# Fitting a minibinder to a carboxysome shell protein

The binder covers a largely hydrophobic stretch of β-strands on a bacterial carboxysome shell protein, along with part of a neighbouring helix and a few loops. It is a minibinder of 66 residues in three helices.

Target sequence: MAKQAVGIIETRGLVSLIEASDAALKAADVSMLGWTKIGSGLVTGFFAGDVAAVKAGVDAGAEAASQVGEVASTQVIPRPHEDLSGLVEM

Starting binder: SDPTVEMFRKLIKAIDELEEKELEAELKAESGLSDEKVKAIVKDMLKLAQNGKKFLEEWVEEAENN

The predicted pose of the binder on its target:
Amino acid sequence: MAKQAVGIIETRGLVSLIEASDAALKAADVSMLGWTKIGSGLVTGFFAGDVAAVKAGVDAGAEAASQVGEVASTQVIPRPHEDLSGLVEM
Amino acid sequence: SDPTVEMFRKLIKAIDELEEKELEAELKAESGLSDEKVKAIVKDMLKLAQNGKKFLEEWVEEAENN
Repeated sequence: MAKQAVGIIETRGLVSLIEASDAALKAADVSMLGWTKIGSGLVTGFFAGDVAAVKAGVDAGAEAASQVGEVASTQVIPRPHEDLSGLVEM
Repeated sequence: SDPTVEMFRKLIKAIDELEEKELEAELKAESGLSDEKVKAIVKDMLKLAQNGKKFLEEWVEEAENN
């Protein structure tokens, strides 16, 4: 299975995460992969798509969530860089 | 170790720790929705979390086998 970029939006509370997720899905061609609680009232959602779509979705989701609550962080994990170990052997 | 792999493993473990009654109480408190709506939303959220766990597990497995 080809790896996709992964977007992560961390909010305080579930309602803000639901809003972020709704906005991300509407703004970009991304799929919501899942979510979890990470502690201290913080929850995180993670989304997949190509890197441009994920960046757009995370931006839109964080903006929407910030209107109803706190966004603690965002992160975009691009697809893994192609391995250059054959060119750099040390 | 791959930082992305380590992050995904932590998310997988966190998903395993989700508990339905705790989520219901938290969503009820935050949203003020009826118990019926809260239960329905939480069931959907737990299903989504399990789908996410499966994706993360497959991602990690693929990364470790290559």

All structures and changes in binding described here are computed, not measured. Every swap is made in the binder.

## Round 1: A25E and L48A

A25, in helix 2, has no steady target contact, while L48, in helix 3, rests against target M32, G34 and W35. Is this variant predicted to outperform the starting design?

No, it underperforms, and both swaps are dropped. E25 makes no steady contact either, and A48 only grazes target L33, G34 and W35. Lost leucine packing is the likelier cause.

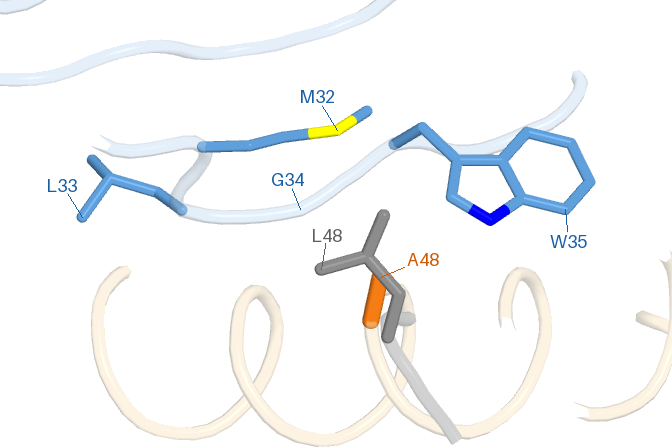
L48A beside target M32, L33, G34 and W35, with the old side chain gray, the new one orange and target residues blue. Only one of the repeated predictions is pictured each time, with dashes for its possible hydrogen bonds; only those that persist from model to model count as bonds in the text.

## Round 2: L18F and E26D

Loop residue L18 touches target W35 and K37, and E26, in helix 2, forms a salt bridge with that lysine. Is the variant expected to bind worse?

Yes, far worse, so it is discarded. It cannot be placed reliably on the target. A bulkier ring may crowd the site, or the shorter acid may miss the lysine.

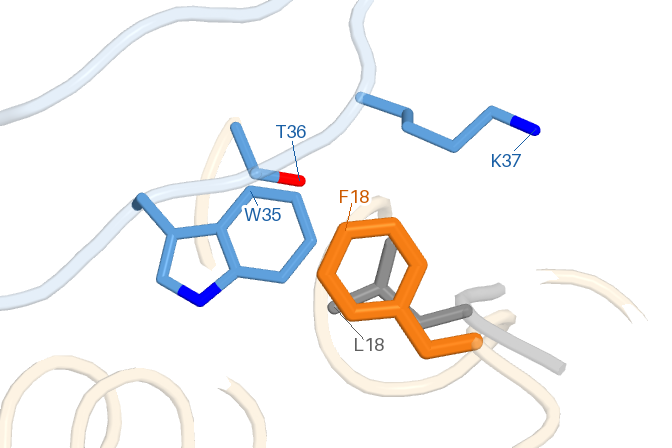
L18F with target W35, T36 and K37.

## Round 3: T4M and G52V

T4, in helix 1, touches target I77. G52, in helix 3, shares a backbone-to-backbone hydrogen bond with target L33. Do these swaps give the target a stronger predicted partner?

No, a far weaker one, with no dependable pose, and neither is kept. Glycine lets backbones approach closely, so valine may wedge them apart.

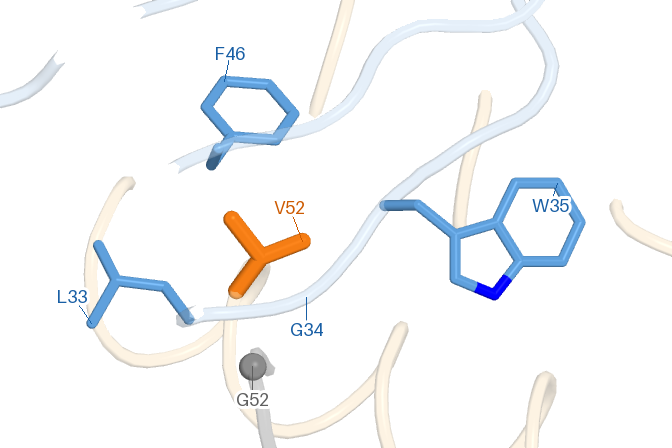
G52V with target L33, G34, W35 and F46.

## Round 4: L56I and E58A

In helix 3, L56 meets target F46, while E58 has no steady target contact. Do the swaps push predicted affinity up or down?

Down, so the starting design stays. I56 still meets target F46 and A58 makes no steady contact, which leaves the loss unexplained by the contacts.

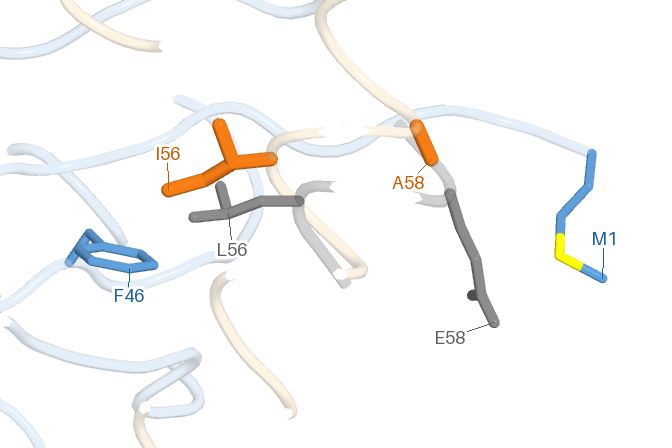
L56I and E58A with target M1 and F46.

## Round 5: I15L and L27R

I15, in helix 1, touches target T36 and hydrogen-bonds to it through the binder backbone. L27, in helix 2, lies against target L14. Is modelled binding enhanced?

No, it is greatly diminished, and the pair is dropped. No reliable pose emerges. A charge beside the target's leucine may be costly, though the reshaped side chain at 15 could also contribute.

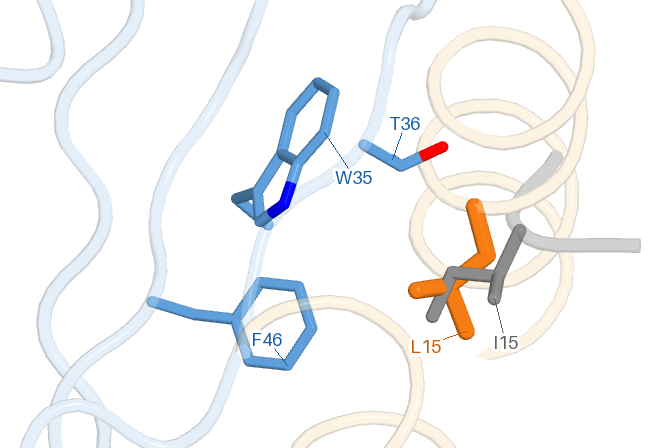
I15L, laid onto the earlier design's pose, with target W35, T36 and F46.

## Round 6: G52V and A63E

G52 hydrogen-bonds to the backbone of target L33, and A63, late in helix 3, brushes target K3. Is the variant predicted to outperform the best design so far?

No, it underperforms badly and is set aside. Both variants containing G52V lack a trustworthy pose, which suggests that valine has no room, although neither tests it alone.

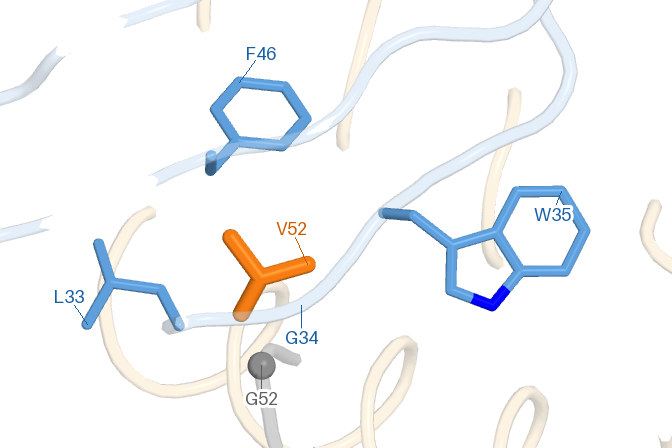
G52V beside target L33, G34, W35 and F46.

## Round 7: L23Y

L23, in helix 2, sits against target W35 and K37. Is tyrosine here expected to make binding worse?

Yes, worse, so leucine stays. Y23 keeps both contacts and adds target L14. Other contacts appear elsewhere, but binder A49 loses target W35. The larger ring may shift how the helices sit, so more contacts need not mean a better fit.

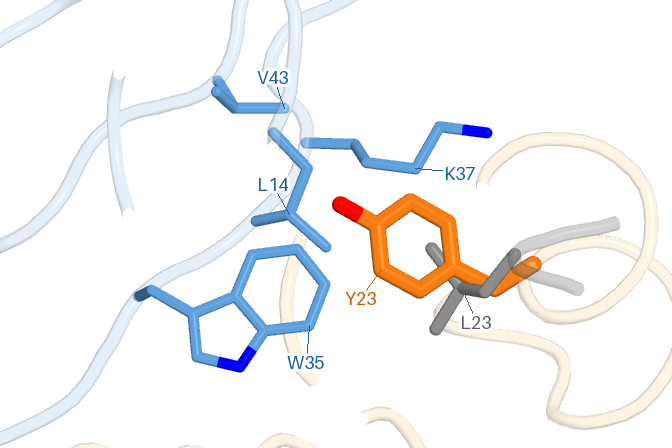
L23Y with target L14, W35, K37 and V43.

## Round 8: E26T and A49S

E26 pairs with target K37, and A49, in helix 3, touches target W35. Does the target get a stronger predicted partner?

No, a weaker one, and neither swap is kept. T26 touches target L14 and S49 hydrogen-bonds to the backbone of target W35. These gains apparently cannot repay the lost salt bridge and reduced packing around target W35 and K37.

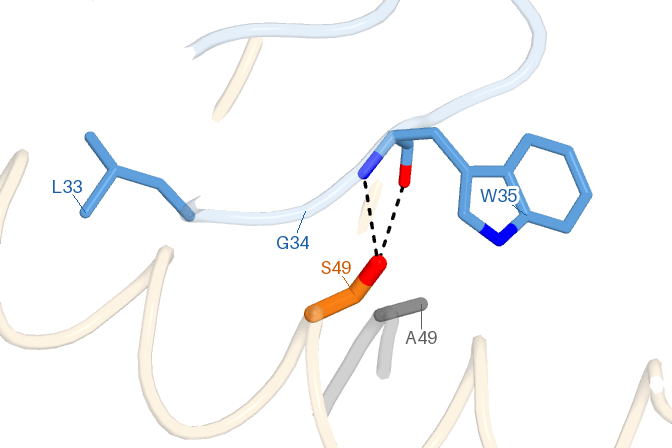
A49S with target L33, G34 and W35.

## Round 9: A63T

A63 makes only glancing contact with target K3. Does threonine push predicted affinity up or down?

Neither direction, it seems, and alanine stays. T63 has no steady target contact, consistent with a peripheral position that contributes little.

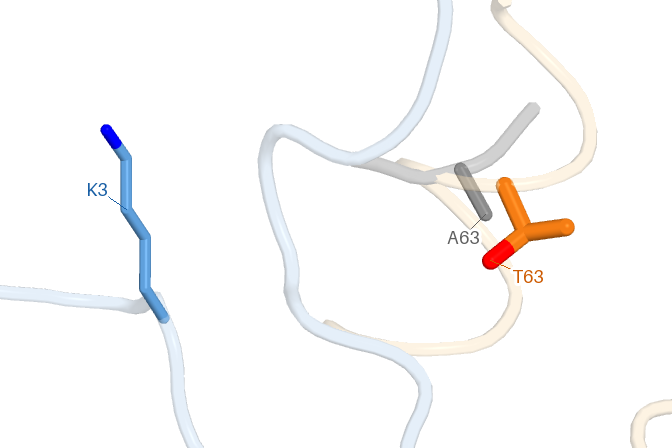
A63T with target K3.

## Round 10: L46Y

L46, in helix 3, just grazes target W35. Is computed binding enhanced by tyrosine?

No, it is essentially unaltered, so leucine remains. Y46 also just grazes that tryptophan. New packing elsewhere, binder E26 against target K37 and binder M45 against target I18, brings no evident benefit.

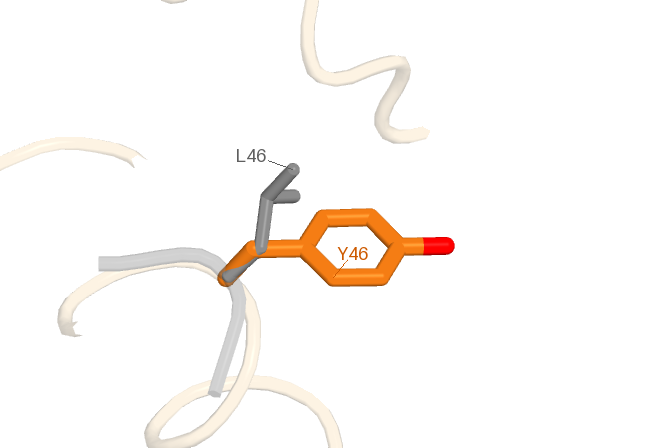
L46Y, with no target residue close enough to be drawn.

## Round 11: A14M and F55M

A14, in helix 1, touches target T36 and makes a backbone hydrogen bond to it. F55, in helix 3, leans on target L33. Is the variant predicted to outperform the best design so far?

No, it falls far short and is discarded. With its pose uncertain, contacts cannot say why. Crowding at 14 and the loss of a rigid ring at 55 are both possible.

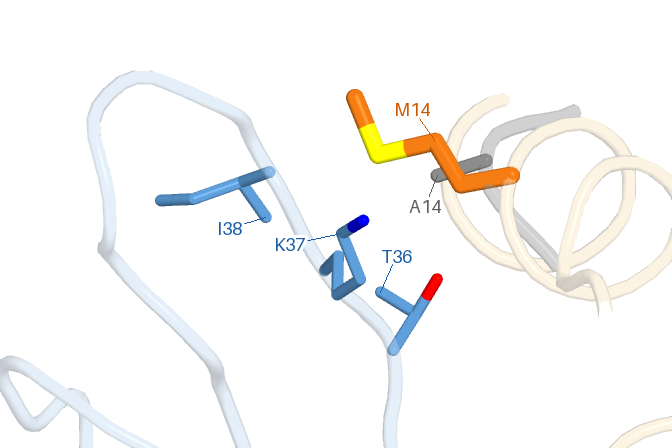
A14M with target T36, K37 and I38.

## Round 12: L11Y and L27F

L11, in helix 1, touches target F46, and L27 touches target L14. Is the variant expected to bind worse?

No, better, and it becomes the best design so far. Y11 spans target T36, I38, T44 and F46, while F27 reaches target L14 and I18. Binder E30 gains packing against target V15, though binder A14 loses its backbone hydrogen bond. The rings probably cover surface the leucines leave open, but their contributions cannot be separated here.

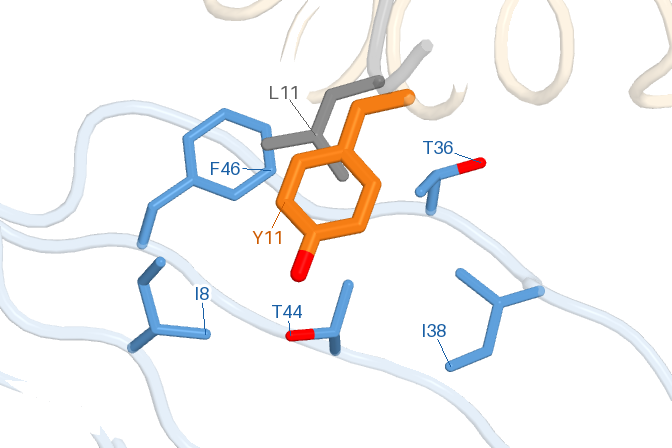
L11Y with target I8, T36, I38, T44 and F46.

## Round 13: I15V and L23P

I15 touches and hydrogen-bonds to target T36, while L23 meets target W35 and K37. Do the swaps make a stronger predicted partner?

No, a far weaker one, and both are dropped. V15 keeps the backbone hydrogen bond but loses the packing, and P23 has no steady contact. Besides removing hydrophobic contact, proline may distort helix 2.

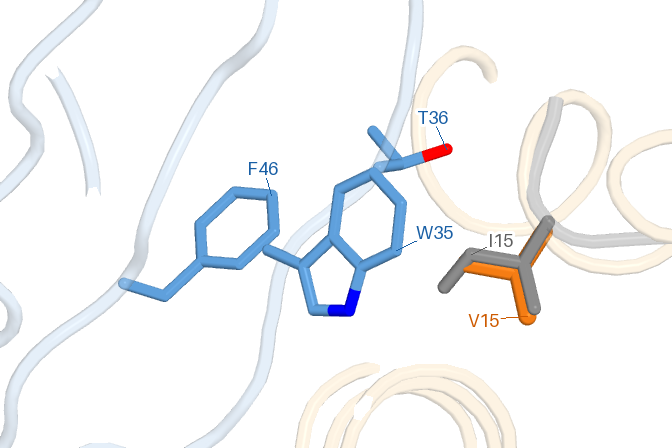
I15V with target W35, T36 and F46.

## Round 14: A14N

A14 now simply rests against target T36. Does asparagine push predicted affinity up or down?

Up, and the swap is carried forward. N14 keeps that contact and adds a hydrogen bond to the backbone of target K37. Its short amide likely suits a backbone group left exposed on this strand.

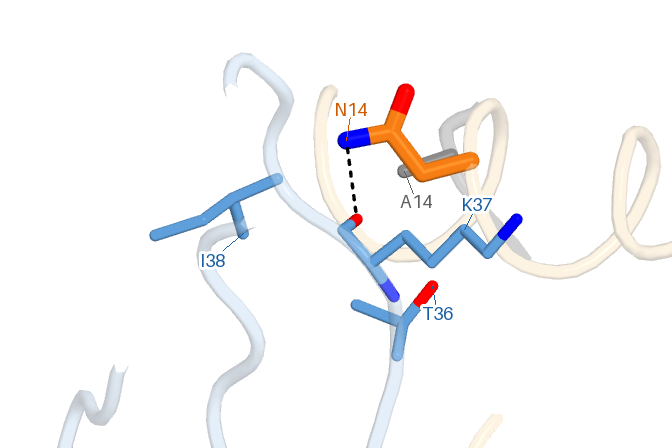
A14N with target T36, K37 and I38.

## Round 15: E22L and M45G

E22, in helix 2, starts out salt-bridged to target K37 but now only brushes it. M45, in helix 3, lies against target W35 and makes a backbone hydrogen bond to it. Is modelled binding enhanced?

No, it is sharply diminished, with no reliable pose, and neither swap is kept. Glycine removes a side chain that covers the tryptophan and may loosen the helix, though losing the acid could matter too.

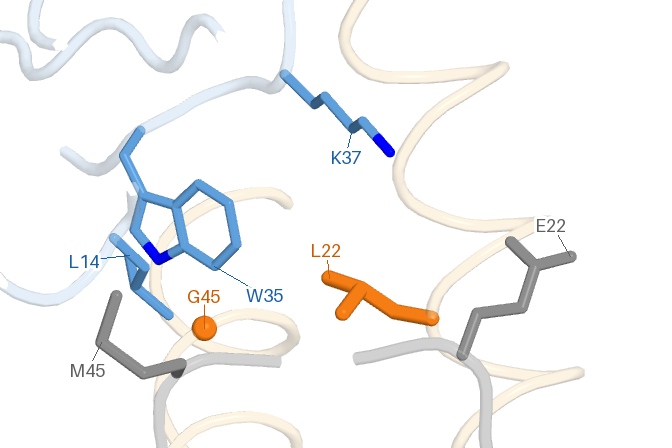
M45G and E22L with target L14, W35 and K37.

## Round 16: Y11W and F27L

Y11 covers target T36, I38, T44 and F46, and F27 currently touches target L14, V15 and I18. Is the variant predicted to outperform the best design so far?

Yes, it outperforms, and both swaps are kept. W11 holds the tyrosine's contacts and adds target I8, while L27 touches only target L14. Binder F55 gains target F46, and binder T4 and M7 lose target I77 and I8, respectively. The broader ring at 11 plausibly outweighs the contacts surrendered.

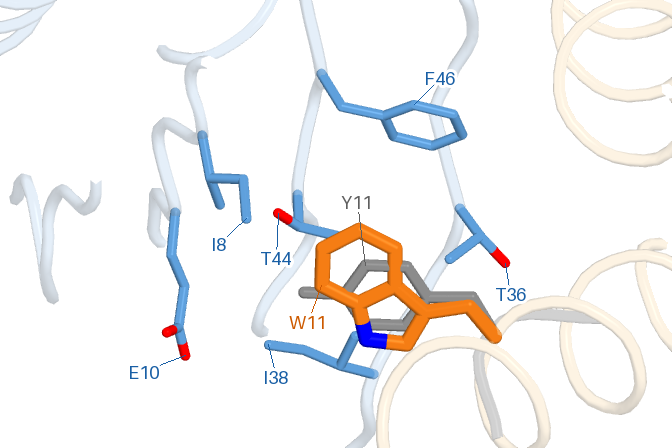
Y11W with target I8, E10, T36, I38, T44 and F46.

## Round 17: F55V

F55 now nestles among target V6, L33 and F46. Is the valine variant expected to bind worse?

Yes, worse, so phenylalanine stays. V55 scarcely reaches target L33. Binder W59 picks up that residue, but binder F8 loses target I77. Valine appears too short to fill this hydrophobic patch.

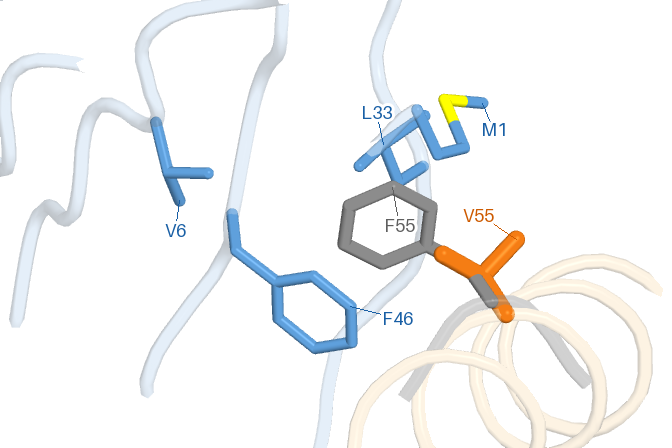
F55V with target M1, V6, L33 and F46.

## Round 18: W11L

W11 spreads over target I8, T36, I38, T44 and F46. Does restoring leucine give the target a stronger predicted partner?

No, a far weaker one, and tryptophan stays. L11 reaches only target F46, which binder F55 no longer touches. Contacts regained by binder T4, F8 and N14 do not compensate. This lone swap isolates position 11 and suggests that broad coverage of the strands is what counts there.

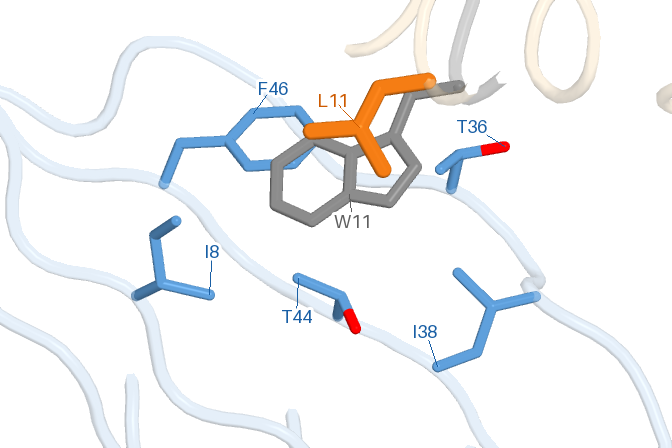
W11L with target I8, T36, I38, T44 and F46.

## The resulting design

The overall best design comes from round 16. It differs from the start by L11W and A14N and is predicted to bind far better, with a confidently modelled interface.

Final binder: SDPTVEMFRKWIKNIDELEEKELEAELKAESGLSDEKVKAIVKDMLKLAQNGKKFLEEWVEEAENN

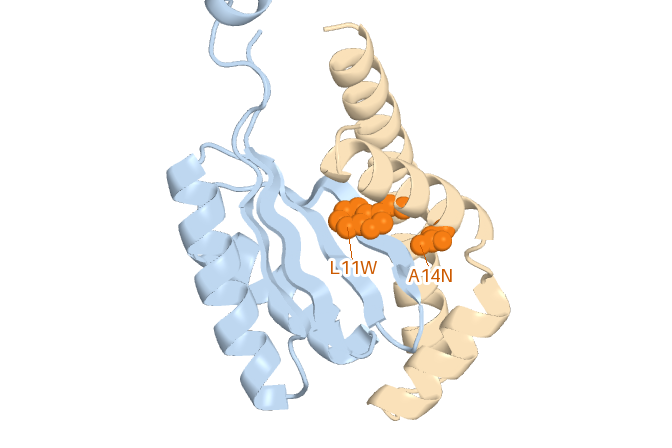
The whole final complex, target pale blue and binder pale orange, with the side chains changed by L11W and A14N as orange spheres.

## What this target wants

The predictions favor a large aromatic at binder position 11, with tryptophan spanning target I8, T36, I38, T44 and F46, and asparagine at 14 to hydrogen-bond with the backbone of target K37. Single swaps also support phenylalanine over valine at 55 and leucine over tyrosine at 23, so bulk seems to help only where it fits.

Paired swaps suggest, less firmly, keeping binder I15, L18, M45, L48 and A49 as a hydrophobic rim around target W35 and T36. They also favor binder E26 opposite target K37, leucine at 56, a hydrophobic residue at 27 and glycine at 52, where the backbones meet.

The swaps tried at binder positions 46 and 63 make little predicted difference. The changes to avoid appear to be shrinking the hydrophobic anchors, crowding position 52, placing a charge against target L14, and introducing proline or glycine into the contacting helices.